# Substitutions in a minibinder against a Pseudomonas aeruginosa acyl-CoA dehydrogenase family protein

The target was an acyl-CoA dehydrogenase family protein from Pseudomonas aeruginosa: MDFNLDDSQKKLARQIAETCRERLPERPTAHFSPEQWAVCGEAGLLGLSIPRDYGGQGLGALSTAVAMHAFGHSCADMGLVFAAAAHQFACAMPIVEFASESLRRDLLPKMASGCCR

The starting minibinder had 86 residues: GVFIEQEFTEDEMYYEVNVGDFYTSISWYSNGEVEVDVEGSDPEYVKYLKKLLELFADVFEERLKREYSKEEIKKLFKSYAEEFNQ

Structure prediction before any mutation:
């Protein structure tokens, strides 16, 4: 764990923990829930590093990692954590970096909101 | 273009993404292990994304060993396979 997080990164981690406690399951689940996925989209967890022009939060890589680390420690539903991380790290980040502008424009807003997984 | 593949079984949850010549995959196995792979022509981005995925994998494995038995992981995977396949 990096102890040199700045104040905005610490606030982000705290906000994610609060979202998990208030809006997501208190106990591990064995079931995918479209409602919980929607909560993730509304909280910005599905578009952390997606630029604001596409509806994301526009975070740099370190802040994105901080957010997902906090989510991985705070959320009771490990299937949801895996799906959100794969969505962000395996799908959204490569599309932001390497896809054509037309593909970014078509895909990224939907990914940030949770309408495309 | 972009190609995304998801393959979920009771033993593995697998994602694969190709964007041009850039490739990522992440596998979550029923024994709690996570495996990541990143390849591409931009070595600095490959290194960076692989590090992020490995950091996530460490947190994830720690939580799984604490909270789930192997049998519970298989049930979780089966539930996701039923929702995501097809």
């Amino acid at each position: 764990m990096d102890f040199n997080l700045d104040d905005s990164q610490k606030k982000l981690a705290r906000q994610i923990a609060e979202t998990c406690r208030e809006r997501l399951p208190e106990r591990p689940t064995a079931h995918f829930s479209p409602e919980q996925w929607a909560v993730c989209g509304e909280a910005g967890l599905l578009g952390l590093s997606i630029p604001r022009d596409y509806g994301g939060q526009g975070l740099g890589a370190l802040s994105t990692a901080v957010a997902m680390h906090a989510f991985g420690h705070s959320c009771a539903d490990m299937g949801l954590v895996f799906a959100a991380a794969a969505h962000q790290f395996a799908c959204a980040m490569p599309i932001v970096e390497f896809a054509s502008e037309s593909l970014r424009r078509d895909l990224l807003p939907k990914m940030a909101s949770g309408c495309c997984r | 273009g972009v190609f995304i593949e998801q393959e979920f079984t009771e033993d593995e949850m697998y994602y694969e993404v190709n964007v041009g010549d850039f490739y990522t995959s992440i596998s979550w196995y029923s024994n709690g292990e996570v495996e990541v792979d990143v390849e591409g022509s931009d070595p600095e981005y490959v290194k960076y994304l692989k590090k992020l995925l490995e950091l996530f994998a460490d947190v994830f494995e720690e939580r799984l060993k604490r909270e789930y038995s192997k049998e519970e992981i298989k049930k979780l995977f089966k539930s996701y396979a039923e929702e995501f396949n097809q």

All structures and outcomes came from computing and comparing predicted complexes, and none was measured.

## Step 1: W28->F

Let's begin on the binder's third strand, where W28->F was predicted to be harmless. The tryptophan had rested against target M78, G79 and F82, while the phenylalanine reached only F82. A smaller aromatic ring apparently sufficed, but it brought no gain, so the starting design remained the running best.

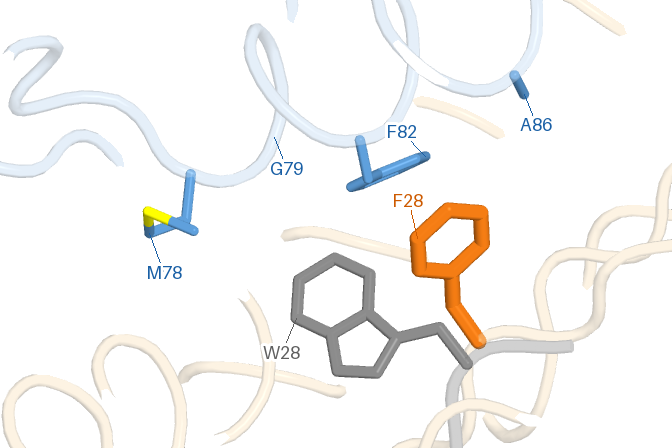
W28->F is shown with target M78, G79, F82 and A86, with the old side chain in gray, the new one in orange and target residues in blue. In every panel, a dashed line is a polar contact in that particular model; some don't hold up in repeat predictions, and the text doesn't count them.

## Step 2: Q6->N

With Q6->N, on the first strand, predicted affinity was about unchanged. The glutamine had only grazed target R117, and the shorter asparagine found no lasting partner. There was probably little to lose here, and the binder kept Q6.

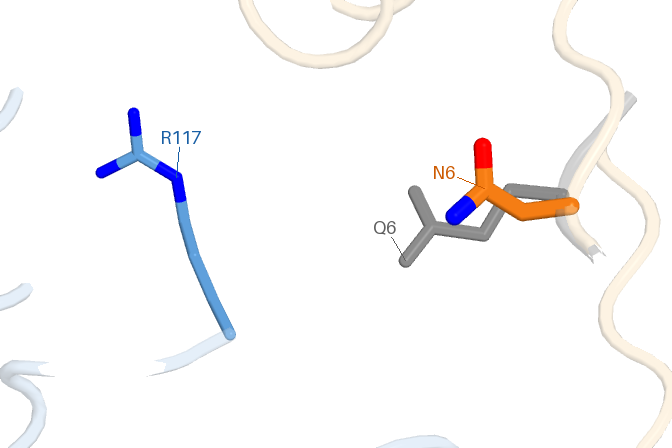
Q6->N is shown beside target R117.

## Step 3: Y45->F and E83->Y

The pairing of Y45->F in the first helix with E83->Y in the second ranked higher and became the running best. Binder position 45 gave up a hydrogen bond to the backbone of target M93 but kept its ring against E97 and F98. At position 83, the glutamate had touched target F32, and the tyrosine reached P34 as well. An aromatic ring plausibly suited those nonpolar neighbors better than a carboxylate, although neither substitution was tested alone.

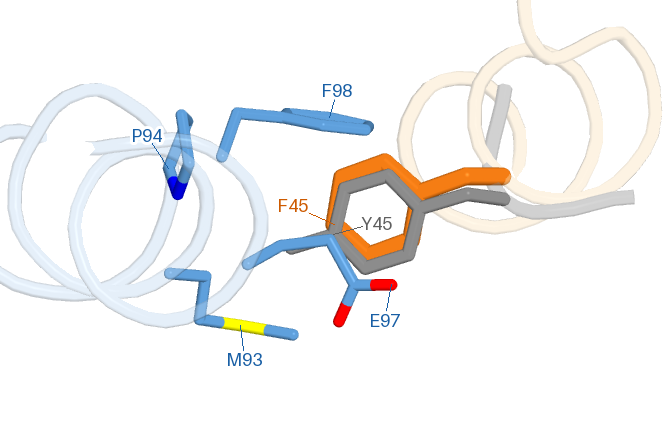
Y45->F is shown with target M93, P94, E97 and F98.

## Step 4: V19->W

On the second strand, V19->W was computed to be strongly unfavorable and was dropped. The valine had nestled among target P94, I95, F98 and A99. With tryptophan, the complex could not be modelled reliably, so we have no new contacts to inspect. One reasonable guess is that the large indole did not fit the space that valine had occupied.

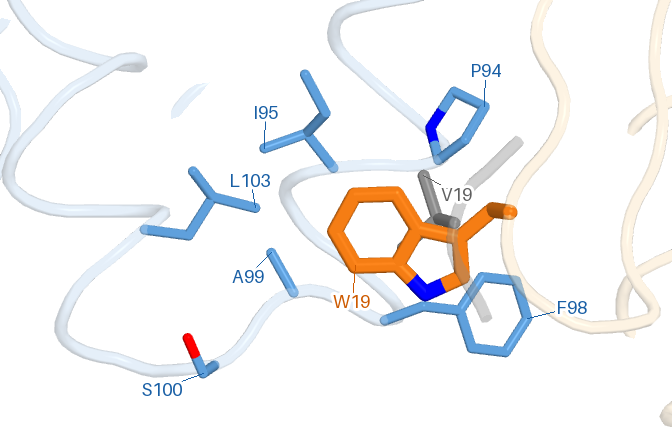
V19->W is shown among target P94, I95, F98, A99, S100 and L103.

## Step 5: T24->S

Predicted affinity increased with T24->S, on the third strand, and the serine was carried forward. The threonine had simply leaned on target A90, whereas the serine formed a hydrogen bond to that residue's backbone. Next door, binder V17 shifted from target A90 to P94 and I95. Both threonine and serine carry a hydroxyl, so removing the methyl group may have let it turn toward the backbone.

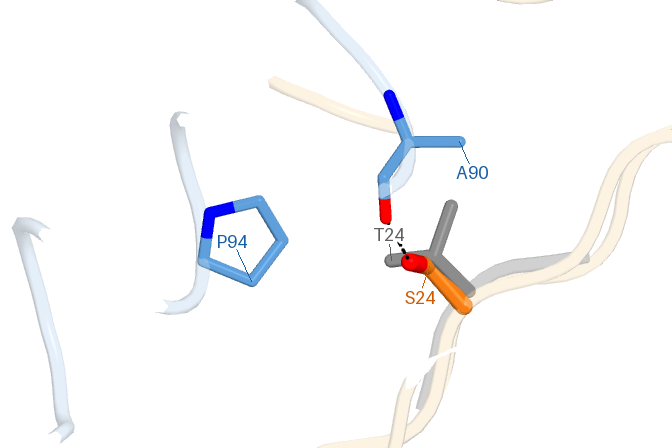
T24->S is shown next to target A90 and P94.

## Step 6: Y15->E

Back on the second strand, Y15->E was predicted to be very harmful. The tyrosine had covered target F82, A86 and C91. The glutamate kept the last two and gained a salt bridge to target R117, but lost F82, as did binder V34. The new charge pair probably could not repay the loss of aromatic packing and the cost of putting a carboxylate on a nonpolar surface. Y15 stayed.

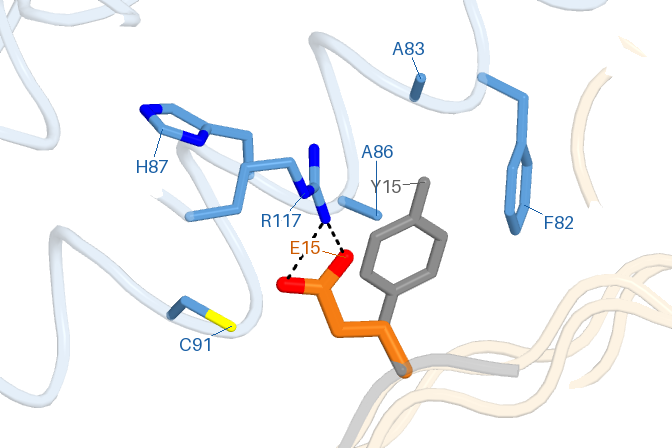
Y15->E is shown with target F82, A83, A86, H87, C91 and R117.

## Step 7: D42->K and V59->E

Together, D42->K in the loop before the first helix and V59->E within that helix were computed to be favorable, giving a new running best. The aspartate had placed a negative charge near target E97. The lysine instead made a salt bridge with E97 and a hydrogen bond to its backbone, while still touching target F98.

Binder V59 had no steady partner by this point, and the glutamate formed a hydrogen bond to target H69. Both changes made chemical sense, and we cannot divide the credit between them.

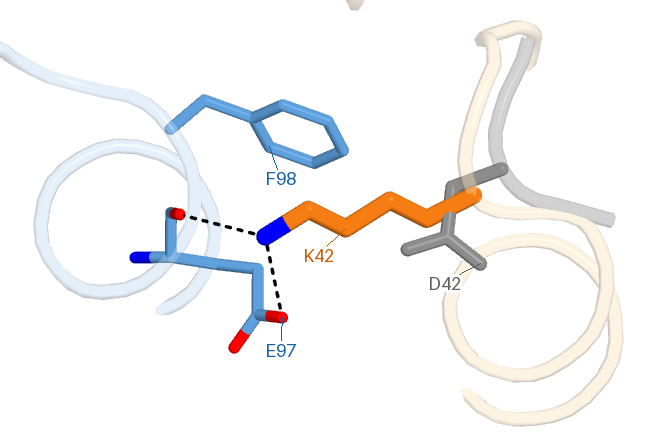
D42->K is shown beside target E97 and F98.

## Step 8: V17->S, R63->M and L64->V

Predicted affinity was higher with V17->S on the second strand plus R63->M and L64->V in the first helix, and all three entered the running best. Position 17 traded contact with target P94 for a hydrogen bond to the backbone of A90. The arginine's hydrogen bonds to the target backbone at G72 and C75 gave way to methionine packing against G72 and H73. Positions 63 and 64 both stayed on target M78.

So one site became more polar and another less so, and any of the three substitutions could have contributed.

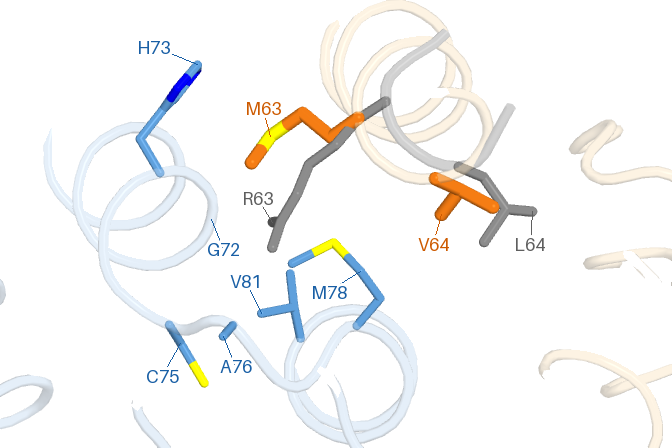
R63->M and L64->V are shown with target G72, H73, C75, A76, M78 and V81.

## Step 9: Y80->M

In the second helix, Y80->M ranked lower and was not kept. The tyrosine had done two jobs, lying against target F32, G79 and A83 and hydrogen bonding to the backbone of G79 and L80. Methionine preserved only the packing on F32 and G79. This suggests that the site favored a ring tipped with a hydroxyl.

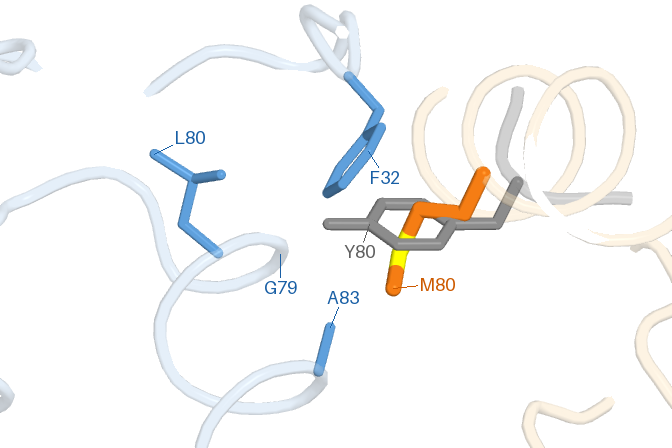
Y80->M is shown among target F32, G79, L80 and A83.

## Step 10: L49->S and L53->N

Two substitutions in the first helix, L49->S and L53->N, decreased predicted affinity. Both leucines had sat against target F89, with binder L49 also reaching target P94. The serine held no stable contact, and the asparagine only brushed F89. These polar side chains probably left the hydrophobic patch poorly covered, and the running best retained both leucines.

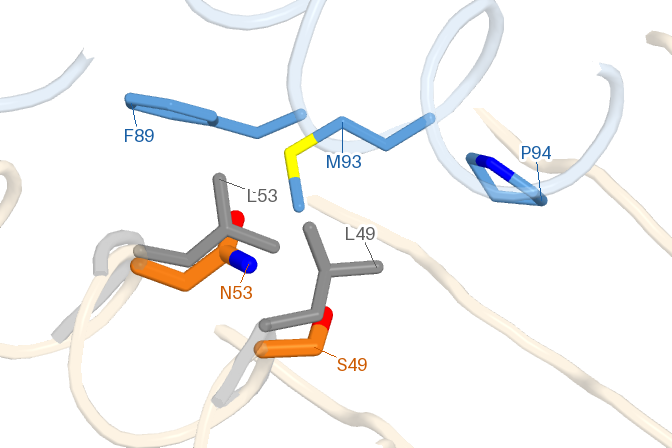
L49->S and L53->N are shown with target F89, M93 and P94.

## Step 11: K42->R, F56->H and E72->L

The combination of K42->R in the loop, F56->H in the first helix and E72->L in the second ranked far lower and was discarded. The arginine preserved the salt bridge to target E97, and the leucine settled against target A30, which the glutamate had scarcely reached. The histidine kept phenylalanine's contacts with target V81, F82 and A85 but lost M68. A more polar ring in that greasy site was a plausible cause, although this step did not isolate it.

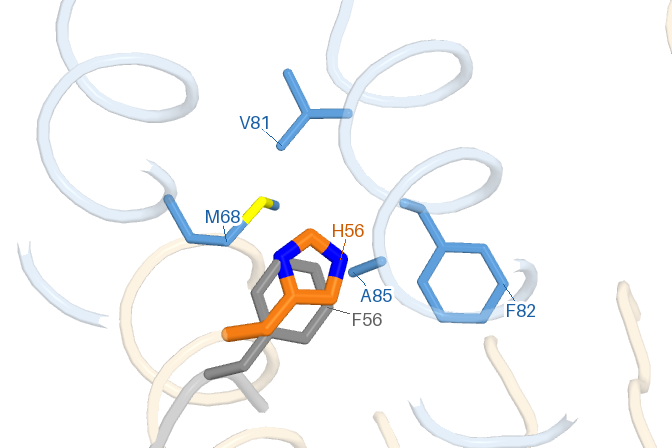
F56->H is shown with target M68, V81, F82 and A85.

## Step 12: F60->Y

Predicted affinity decreased sharply with F60->Y, in the first helix, so the phenylalanine stayed. Both rings touched target M78, V81 and F82, and the tyrosine even added a hydrogen bond to the backbone of M78. Elsewhere, binder F56 lost target M68 and binder Y15 lost target C91. These contacts did not readily explain so large a drop. Perhaps the hydroxyl was costly to bury, or nudged the helix out of place.

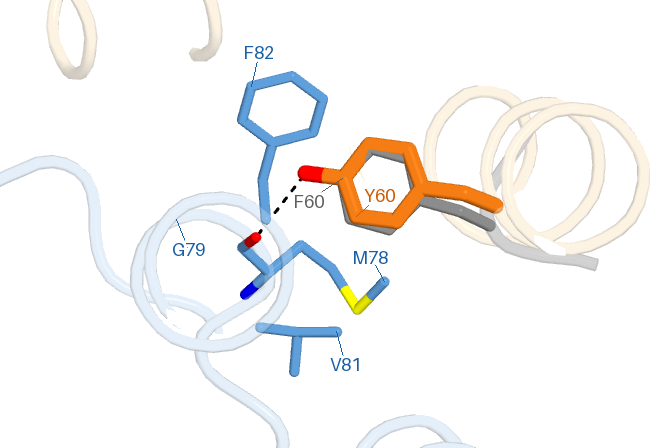
F60->Y is shown against target M78, G79, V81 and F82.

## Step 13: F84->M

Near the end of the second helix, F84->M ranked about level with the running best, which was left as it was. The phenylalanine had touched target F32 and R117, and the methionine kept only R117. Binder Y80 and Y83 also lay against F32, which may have made another ring dispensable.

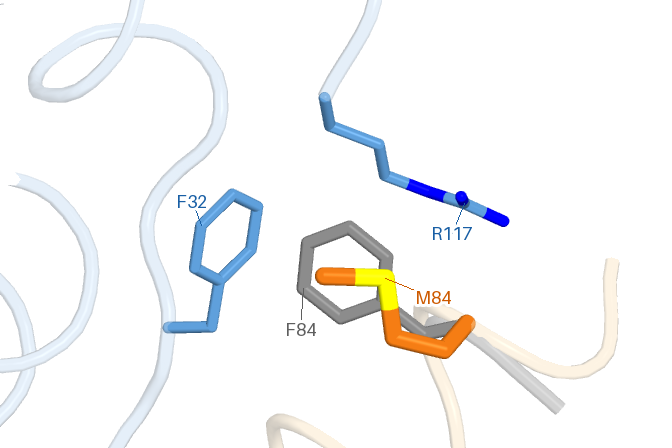
F84->M is shown beside target F32 and R117.

## Step 14: L53->M, F56->E and F60->Y

Along the first helix, L53->M, F56->E and F60->Y were together computed to be highly unfavorable, and none was kept. The methionine stayed on target F89. The glutamate held target M68 but lost V81, F82 and A85, and the tyrosine lost V81. A charge probably suited this nonpolar patch badly. Remember, though, that F60->Y alone had already produced a large predicted loss.

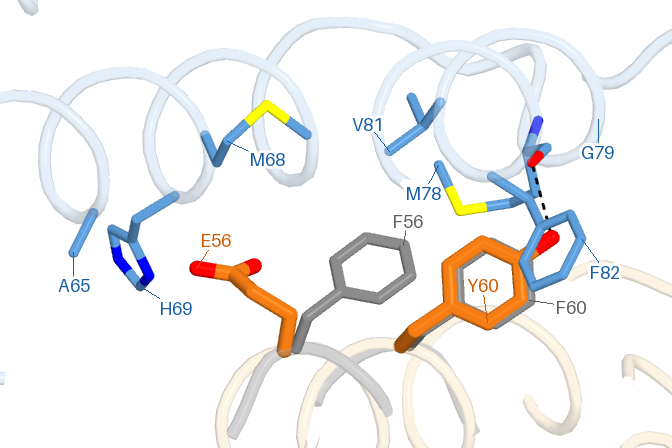
F56->E and F60->Y are shown with target A65, M68, H69, M78, G79, V81 and F82.

## Step 15: K42->H and F56->S

With K42->H in the loop and F56->S in the first helix, predicted affinity was much lower. The histidine still touched target F98 but lost the salt bridge to E97. The serine made no lasting contact where phenylalanine had spanned target M68, V81, F82 and A85. A charge pair and a hydrophobic anchor vanished together, so either could have mattered, and the running best stood.

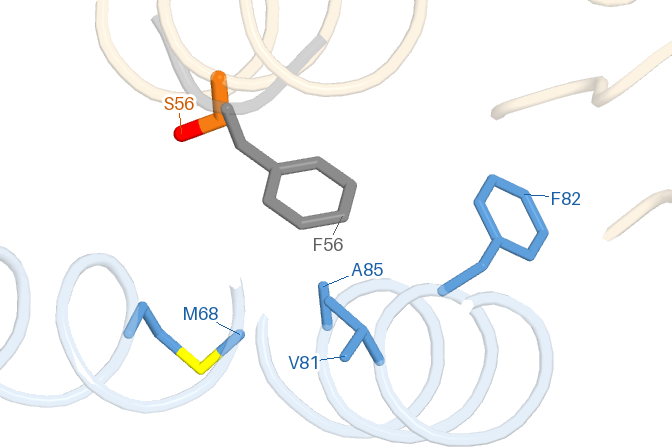
F56->S is shown with target M68, V81, F82 and A85.

## Step 16: F56->Y, Y68->R and L76->I

The set of F56->Y in the first helix, Y68->R in the following loop and L76->I in the second helix was predicted to be harmful and was set aside. The new tyrosine exchanged packing on target V81 for a hydrogen bond to its backbone. The arginine kept a backbone hydrogen bond to target A76 but lost those to T29 and M78. The isoleucine retained target A30 while losing H31 and G79. The cost may therefore have been spread over several sites.

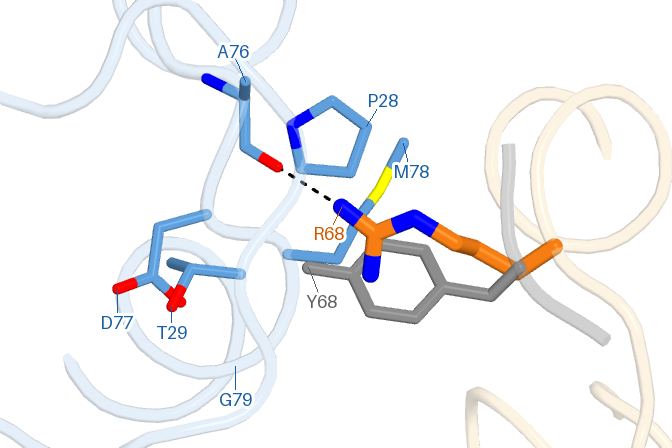
Y68->R is shown among target P28, T29, A76, D77, M78 and G79.

## Step 17: F22->L

On the third strand, F22->L ranked lower, and the phenylalanine was retained. Both side chains touched target P94 and F98, so the local partners did not explain the difference. A flat ring may have covered them better. Contacts also shifted across the sheet, where binder I4 and Y15 both lost target C91.

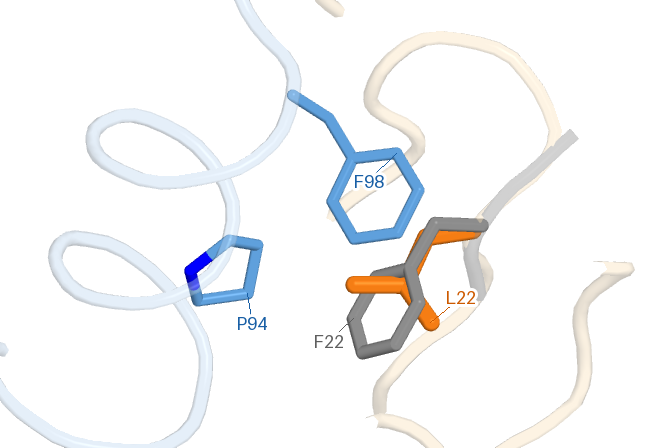
F22->L is shown next to target P94 and F98.

## The final design and what the target favored

The overall best was the design from step 8, carrying V17->S, T24->S, D42->K, Y45->F, V59->E, R63->M, L64->V and E83->Y. It ranked far higher than the start, and its interface was predicted with confidence.

Its sequence was: GVFIEQEFTEDEMYYESNVGDFYSSISWYSNGEVEVDVEGSKPEFVKYLKKLLELFADEFEEMVKREYSKEEIKKLFKSYAEYFNQ

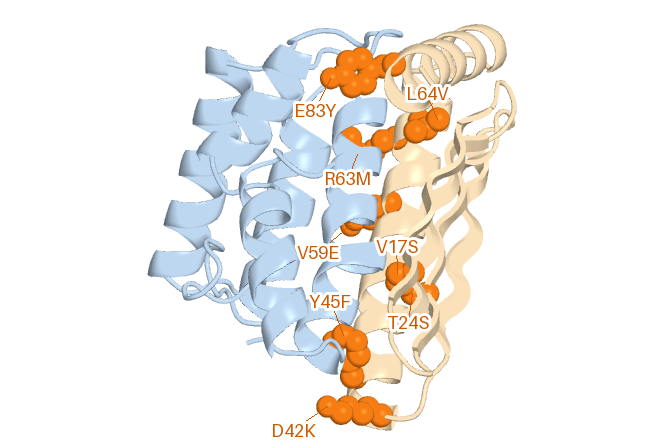
The whole final complex is shown with the target in pale blue, the binder in pale orange and the side chains that differ from the start as orange spheres.

So what did this target want? The predictions favored a broad hydrophobic face, with binder Y15, F56 and F60 gathered around target F82, and leucines at 49 and 53 against target F89. Near target P94 and F98, they favored a compact valine at binder position 19 and a phenylalanine at 22. Every replacement of F56 ranked lower, although each came with other substitutions.

Polar groups were favored at particular spots, most clearly serine at binder position 24 for the backbone of target A90, and tyrosine at 80 for the backbone of target G79 and L80. With support only from combined substitutions, the predictions also favored binder K42 opposite target E97, E59 near target H69 and Y83 over target F32 and P34, along with binder S17, F45, M63, V64 and Y68. Binder positions 6, 28 and 84 each tolerated the one alternative tried.

The predictions argued against tryptophan's bulk at 19, a negative charge at 15, an added hydroxyl at 60, and polar replacements along the hydrophobic face of the first helix. As Y15->E and F60->Y showed, a new salt bridge or hydrogen bond in that nonpolar core could come with much lower predicted affinity.